Designing a nanobody against the Mut7-C RNAse domain-containing protein from Ignavibacteria

Target sequence: MKFAVDVMLGRVAKWLRMIGYDASYDRGITPDKLAEQANQEGRIVLTRNHEWPPPVAPQQVYVLTAHRYWEQLRQVVEHFQLDWKTNAFTRCTECNVPLNRVPLESVIERVPEKVRTLKTEFFECPQCKRVYWHGAHVANTLKRLEQWLGEQKEVSHSDFSG

Starting nanobody, numbered sequentially along the chain: QVQLQESGGGLVQAGGSLRLSCAASGSTSGINIMGWYRQAPGKEREFVATIALNGTTYYADSVKGRFTISRDNAKNTVYLQMNSLKPEDTAVYYCAVDTEDGDDDGDNFDYWGQGTQVTVSS

The two are predicted to dock like this:
């Protein structure tokens, strides 16, 4: 499932990429080019506009009504039943391309010295060469995702089977 | 690192007009989306209008046709022309700016002004 994100929803695009979904975003794109690209690539357009200006309309569109980006993200995740856990942190949030797992030695000059001693995996964007790793930022990001997208707090096993 | 200064608020009779301005200063090179929000007493802050760097605009239904957002990219300034004002437009109006690289504290915008009061009397 692929998305084409309207210019006003840049943070939604970033977070969809964070949870592993292909979400095209171009802050300079015109509505007709956005719809044309989405139709060519089979993308669902995410927008806040109920009406789409001529001459080209998107074939697939979902209109977001919430004001805050985390509520907008929740609308997308719930409406499309997206898995936000399995593929999190596998895609470059800037370039929208899959990340490559790389050995620390290949990126050591580009990571902070404190990070070099972490027992973690390192990843590189093949396009922009940005280096990613699973550290405190990832843990904090997972906490936010659980707060925004998680189910109701689990109850003890004495309250239900499961 | 971005400072926002609103101006142009005040008291106006219903049916009147006001023009709000908000100038951004500091580290302005990354600004993409500029906009206006408002908050009436006892209510949540609500969206009014936004404008992207490329000139694309978006309006809340409650103001569409009456309010016009514009920006001067050379001055890093956003404007809100408010026409046909109604008493329900009474609120503190906040300027907001998004650089898309800011804090993810649940708001769409990284930087906010202190607000300017708009009061519309009947």
């Amino acid at each position: 499932m692929k998305f084409a994100v309207d210019v006003m929803l840049g943070r939604v695009a970033k977070w969809l990429r964070m949870i592993g979904y292909d979400a095209s975003y171009d802050r300079g794109i015109t509505p007709d080019k956005l719809a044309e690209q989405a139709n060519q690539e089979g993308r669902i357009v995410l927008t806040r506009n109920h009406e789409w200006p001529p001459p080209v309309a998107p074939q697939q569109v979902y209109v977001l009504t919430a004001h805050r980006y985390w509520e907008q993200l929740r609308q997308v995740v719930e409406h499309f039943q997206l898995d936000w856990k399995t593929n999190a942190f596998t895609r470059c949030t800037e370039c929208n391309v899959p990340l490559n797992r790389v050995p620390l030695e290949s990126v050591i000059e580009r990571v902070p010295e404190k990070v070099r001693t972490l027992k973690t995996e390192f990843f590189e964007c093949p396009q922009c060469k940005r280096v990613y790793w699973h550290g405190a930022h990832v843990a904090n990001t997972l906490k936010r995702l659980e707060q925004w997208l998680g189910e109701q707090k689990e109850v003890s096993h004495s309250d239900f089977s499961g | 690192q971005v400072q926002l200064q609103e101006s142009g608020g005040g008291l106006v009779q219903a049916g009147g007009s006001l023009r709000l301005s908000c100038a951004a200063s500091g580290s302005t090179s990354g600004i993409n989306i500029m906009g206006w929000y408002r908050q009436a007493p006892g209510k949540e802050r609500e969206f009014v209008a936004t404008i992207a760097l490329n000139g694309t605009t978006y309006y809340a239904d409650s103001v569409k046709g009456r309010f016009t957002i514009s920006r001067d990219n050379a001055k890093n300034t956003v404007y809100l022309q408010m026409n046909s004002l109604k008493p329900e437009d009474t609120a503190v109006y906040y300027c907001a700016v998004d650089t898309e690289d800011g804090d993810d504290d649940g708001d769409n915008f990284d930087y906010w002004g202190q607000g300017t009061q708009v009061t519309v009397s009947s």

All structures and outcomes here are computed rather than measured, so real binding may differ.

1. What does N32L do in the binder's CDR1? Predicted binding is weaker than for the starting design, which remains the parent (the best design so far). The swap trades a polar amide for a hydrophobic side chain, but neither design settles reliably on the target, so contacts cannot explain the loss.

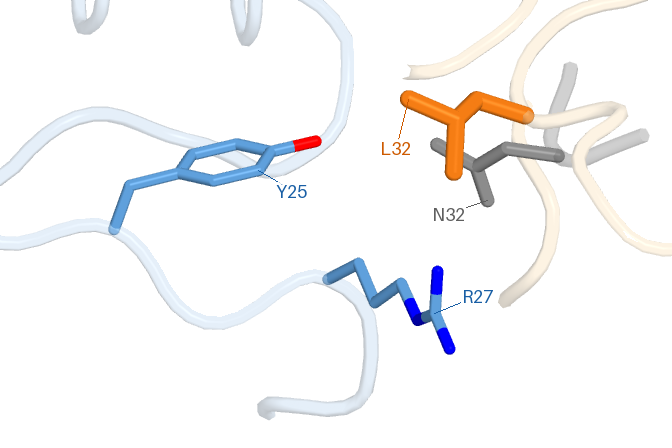
N32L near target Tyr25 and Arg27, with the old side chain in gray, the new one in orange and target residues in blue. Throughout, dashed lines are the polar contacts of just the one model drawn; some don't hold up in repeat predictions, and the text doesn't count them.

2. How does I51F, in CDR2, fare? The calculation disfavors it. This position usually points into a nanobody's core, where a larger ring might fit poorly, but the binding geometry is too uncertain to support an explanation.

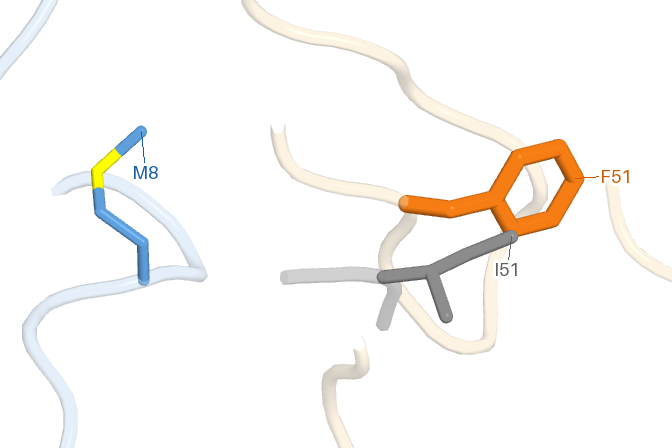
I51F, shown with target Met8.

3. What happens with D107N in CDR3? Predicted binding is essentially unchanged, and the parent stays. The variant does take up a defined position, with the backbone of its Asn107 hydrogen-bonded to target Tyr69, but this brings no overall advantage.

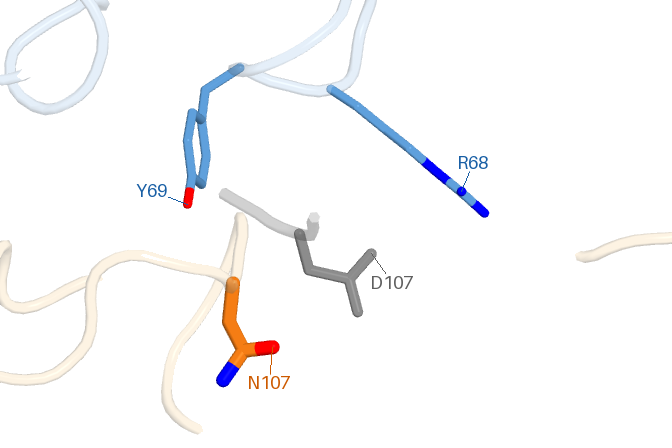
D107N beside target Arg68 and Tyr69.

4. What about N108L, one position along? This swap is disfavored by the calculation. Leucine removes the side chain's ability to hydrogen-bond, but with both variant and parent placed uncertainly, no particular contact can be blamed.

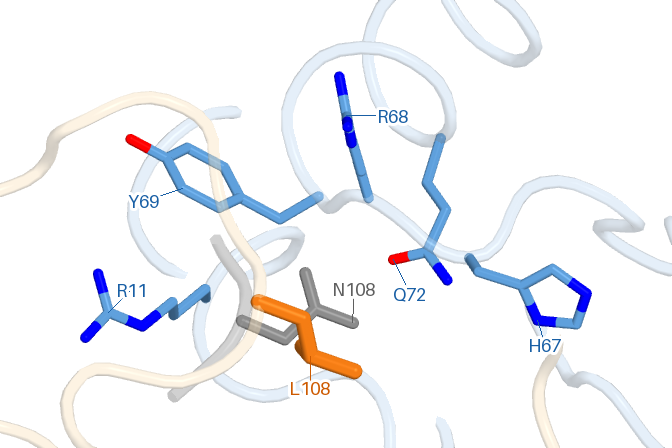
N108L with target Arg11, Arg68 and Tyr69.

5. How do I51F+D104R behave together? Predicted binding weakens, again without a dependable model of the complex. I51F was already unfavorable alone, so the result says little about reversing the charge at binder position 104.

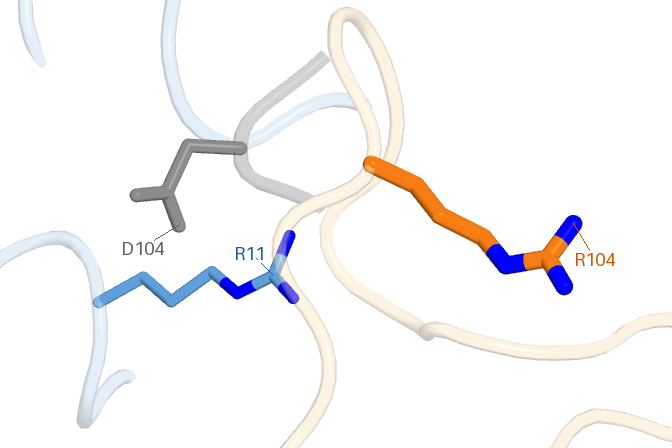
D104R near target Arg11, with the old binder laid onto the new pose.

6. What comes of N108D? The calculation favors it, and the variant becomes the parent. The binder now has a well-defined placement, in which its Asp108 rests against target Arg68 and hydrogen-bonds to the backbone of target Tyr69. A negative charge probably suits this spot beside an arginine better than neutral asparagine or leucine does.

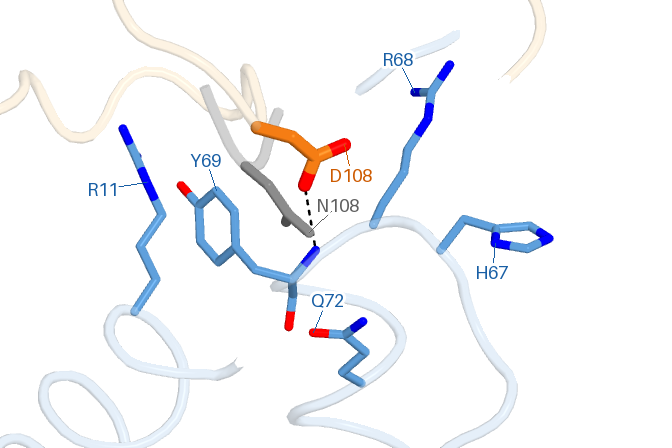
N108D with target Arg11, Arg68 and Tyr69.

7. What is the effect of E100W in CDR3? The prediction comes out about level, so the parent is kept. Binder Glu100 formed a salt bridge with target Arg27 and a backbone hydrogen bond to target Lys14. Tryptophan instead lies against target Gly10 and Tyr25 and hydrogen-bonds to target Glu94. Binder Gly102 picks up a backbone bond to Lys14, while binder Leu53 loses touch with Arg27. The gains and losses seem to cancel.

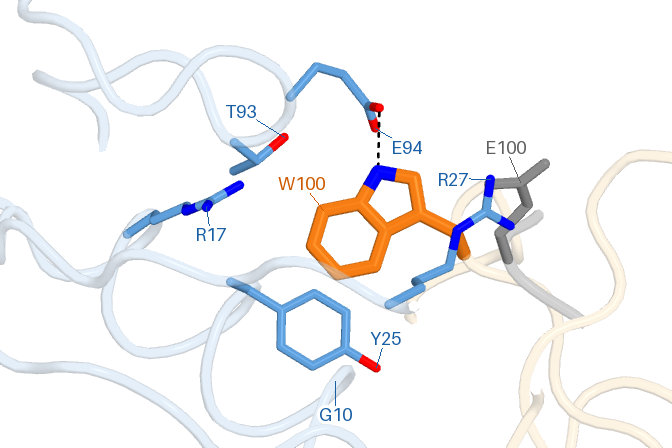
E100W among target Gly10, Tyr25, Arg27 and Glu94.

8. Where does D98R, also in CDR3, lead? It gives weaker predicted binding. Binder Asp98 made a salt bridge with target Arg11. The new arginine hydrogen-bonds to the backbone of target Met8, but also presses a positive charge against Arg11. Other contacts shift, and binder Ala52 and Leu53 leave target Val7 and Arg27, respectively. Losing the charge pair is the likely cost, with repulsion perhaps adding to it.

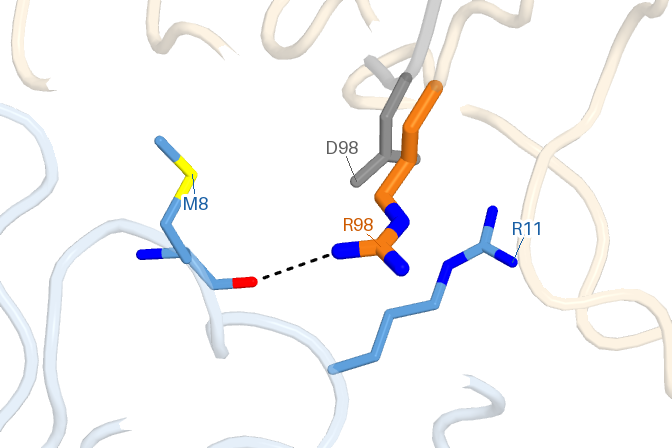
D98R beside target Met8 and Arg11.

9. How does the CDR2 pair N54S+Y58K turn out? Predicted binding is much weaker, and the binder's placement becomes uncertain. In the parent, Asn54 touches target Val7 and hydrogen-bonds to the backbone of target Ile29, while Tyr58 leans on target Arg48. Serine may be too short to reach, and lysine may be repelled by the arginine, but the two effects cannot be separated.

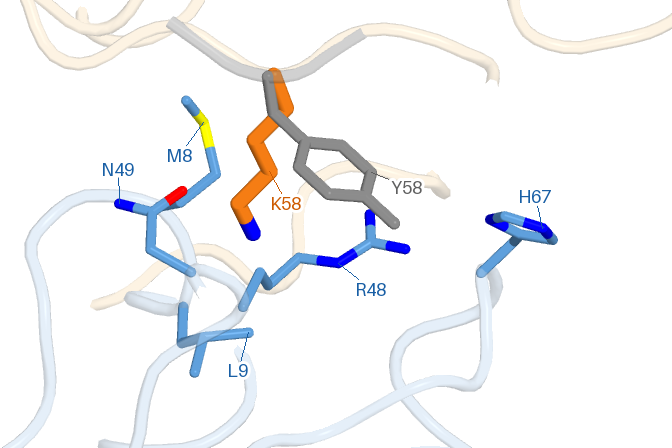
Y58K near target Met8, Arg48 and Asn49, with the variant laid onto the parent's pose.

10. What follows from I31E in CDR1? The calculation strongly disfavors it and finds no reliable arrangement for the complex. Binder Ile31 only grazed target Arg27, so its contacts do not explain such a large loss. Placing an acid near an arginine evidently does not guarantee a gain.

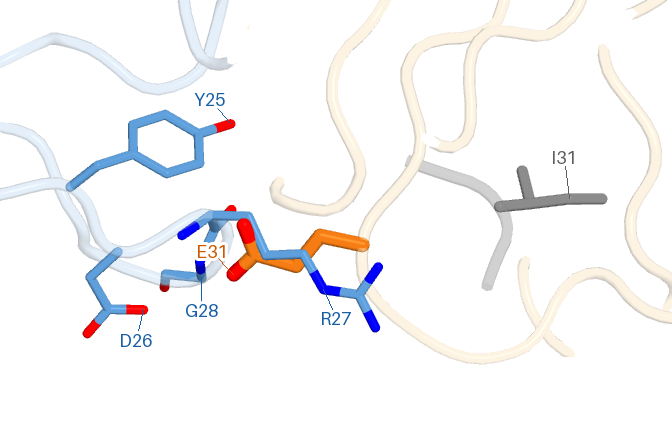
I31E near target Tyr25, Asp26 and Arg27, with the variant laid onto the parent's pose.

11. What does A52V change in CDR2? Predicted binding falls sharply. Binder Ala52 sat against target Val7, whereas the valine variant has no dependable placement. The fit here is probably too tight for a branched side chain.

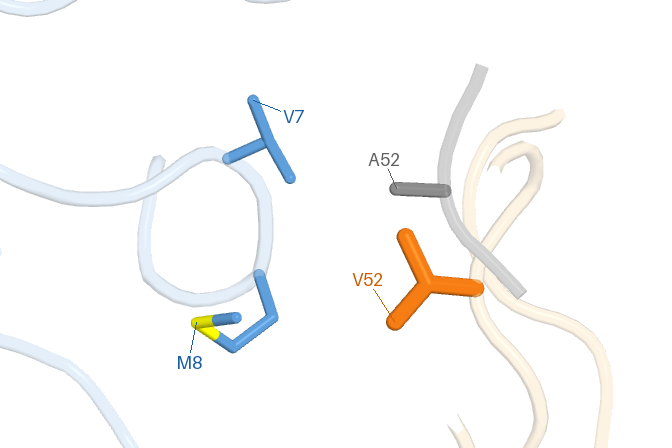
A52V next to target Val7 and Met8.

12. How is D98Y received? It is heavily disfavored by the calculation. The salt bridge from binder Asp98 to target Arg11 cannot form, and the model no longer positions the binder with confidence. Both arginine and tyrosine do worse here, which suggests that the position needs a small, negatively charged side chain.

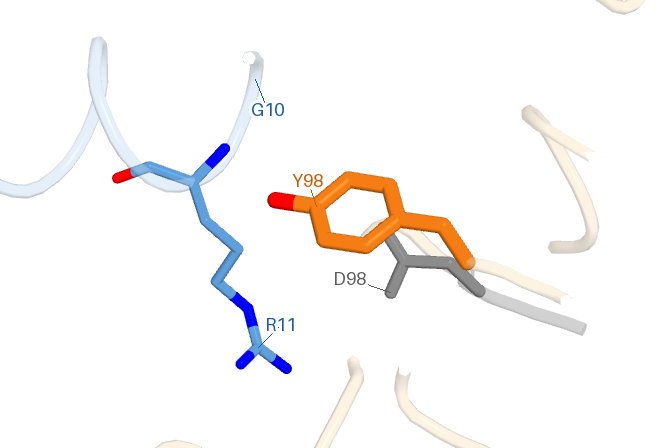
D98Y with target Gly10 and Arg11.

13. What difference does I31N make? Predicted binding is far weaker, with no trustworthy geometry. The isoleucine's faint contact with target Arg27 again offers little explanation. Since both charged and neutral polar replacements fare poorly, binder Ile31 may help hold CDR1 in shape.

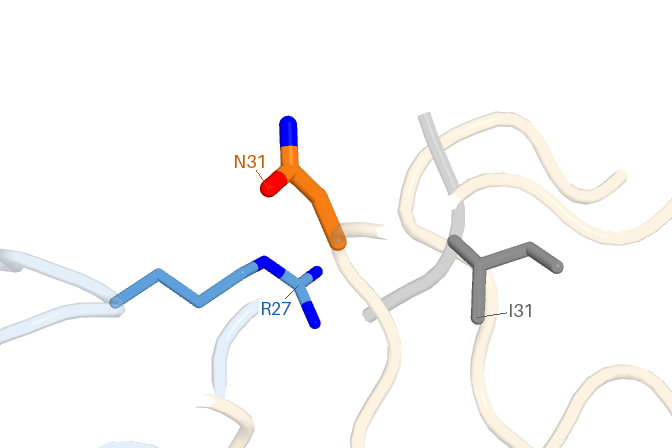
I31N near target Arg27.

14. How does L53Y, in CDR2, compare? Predicted binding is stronger, and this variant takes over as the parent. Like the leucine before it, binder Tyr53 rests on target Arg27, and binder Asn54 now also touches target Gly28. A flat aromatic ring plausibly makes a better partner for arginine's planar, charged end.

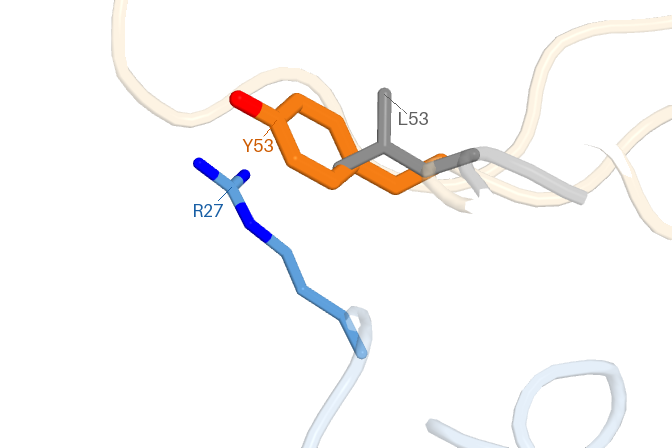
L53Y beside target Arg27.

15. What results from N32K? The calculation disfavors it by a wide margin. Binder Asn32 hydrogen-bonded to target Tyr25 and touched target Arg27. Lysine touches both but loses the hydrogen bond, and binder Thr56 comes away from target Val7. The missing bond probably matters, and a positive charge near Arg27 may add to the cost.

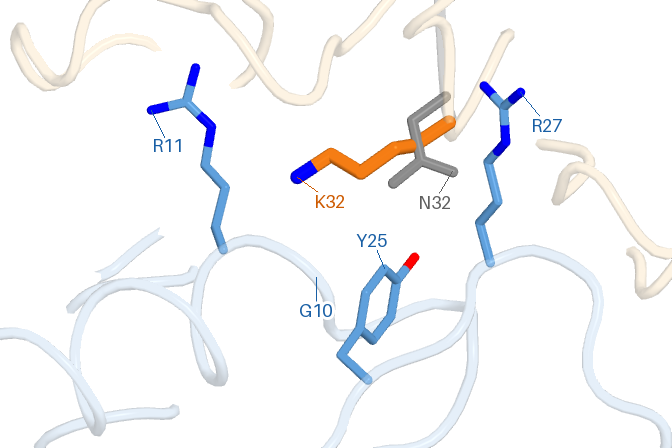
N32K with target Tyr25 and Arg27.

16. What do Y58E+E100W do in combination? Predicted binding is much stronger, and both swaps are kept. Binder Tyr58 lay against target Arg48 and hydrogen-bonded to it, whereas Glu58 forms a salt bridge there. At binder position 100, glutamate's salt bridge to target Arg27 gives way to a tryptophan nestled among target Gly10, Lys14, Arg17 and Tyr25. Trp100 also hydrogen-bonds to target Glu94 and, through its backbone, to Lys14. Binder Asn32 and Thr50 lose their packing against target Arg27 and Met8, respectively. E100W alone was neutral on an earlier parent, so the gain could come from Glu58, from the pair, or from tryptophan working better alongside Tyr53.

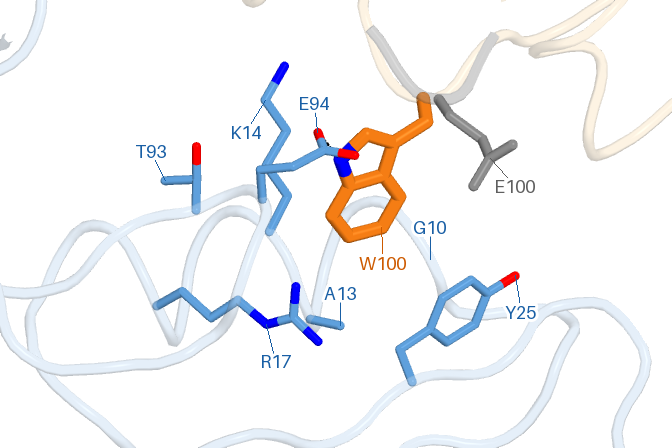
E100W among target Gly10, Lys14, Arg17, Tyr25 and Glu94.

The best design overall carries L53Y+Y58E+E100W+N108D. Its modelled interface is confident, and its predicted binding is far stronger than that of the starting nanobody.

Final sequence: QVQLQESGGGLVQAGGSLRLSCAASGSTSGINIMGWYRQAPGKEREFVATIAYNGTTEYADSVKGRFTISRDNAKNTVYLQMNSLKPEDTAVYYCAVDTWDGDDDGDDFDYWGQGTQVTVSS

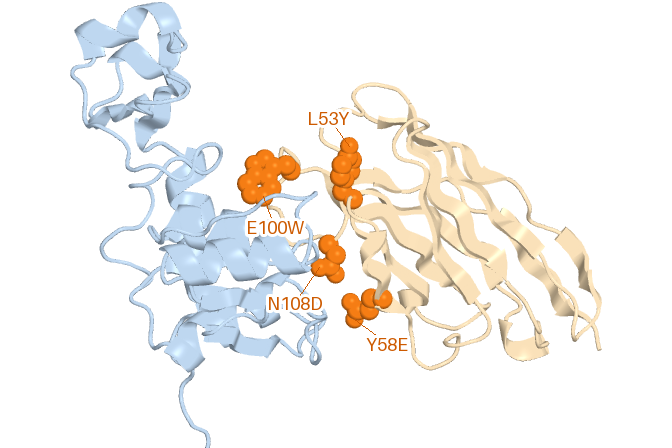
The whole final complex, with the target in pale blue, the binder in pale orange and the side chains that differ from the start as orange spheres.

On this arginine-rich surface, the predictions favor well-placed acidic side chains. In the final model, binder Asp98 and Asp110 pair with target Arg11, binder Asp108 with target Arg68, and binder Glu58 with target Arg48. The aspartates at 98 and 108 have the most direct support, since each was compared with alternatives in single swaps.

Aromatic residues suit two other places. Tyrosine is favored at binder position 53, against target Arg27. Tryptophan at 100 fits between target Gly10, Lys14, Arg17 and Tyr25, though it was part of a gain only together with Glu58.

Around target Val7 and Met8, the model has binder Ile33, Ala52, Asn54 and Thr56 making close contacts, and it prefers position 52 small. In CDR1 it favors keeping Ile31, along with Asn32 for its hydrogen bond to target Tyr25. Backbone hydrogen bonds from both CDR1 and CDR3 complete the interface.

The predictions argue against positive charges beside the target's arginines, extra bulk at binder positions 51 and 52, polar replacements at 31, and giving up the acid at 98.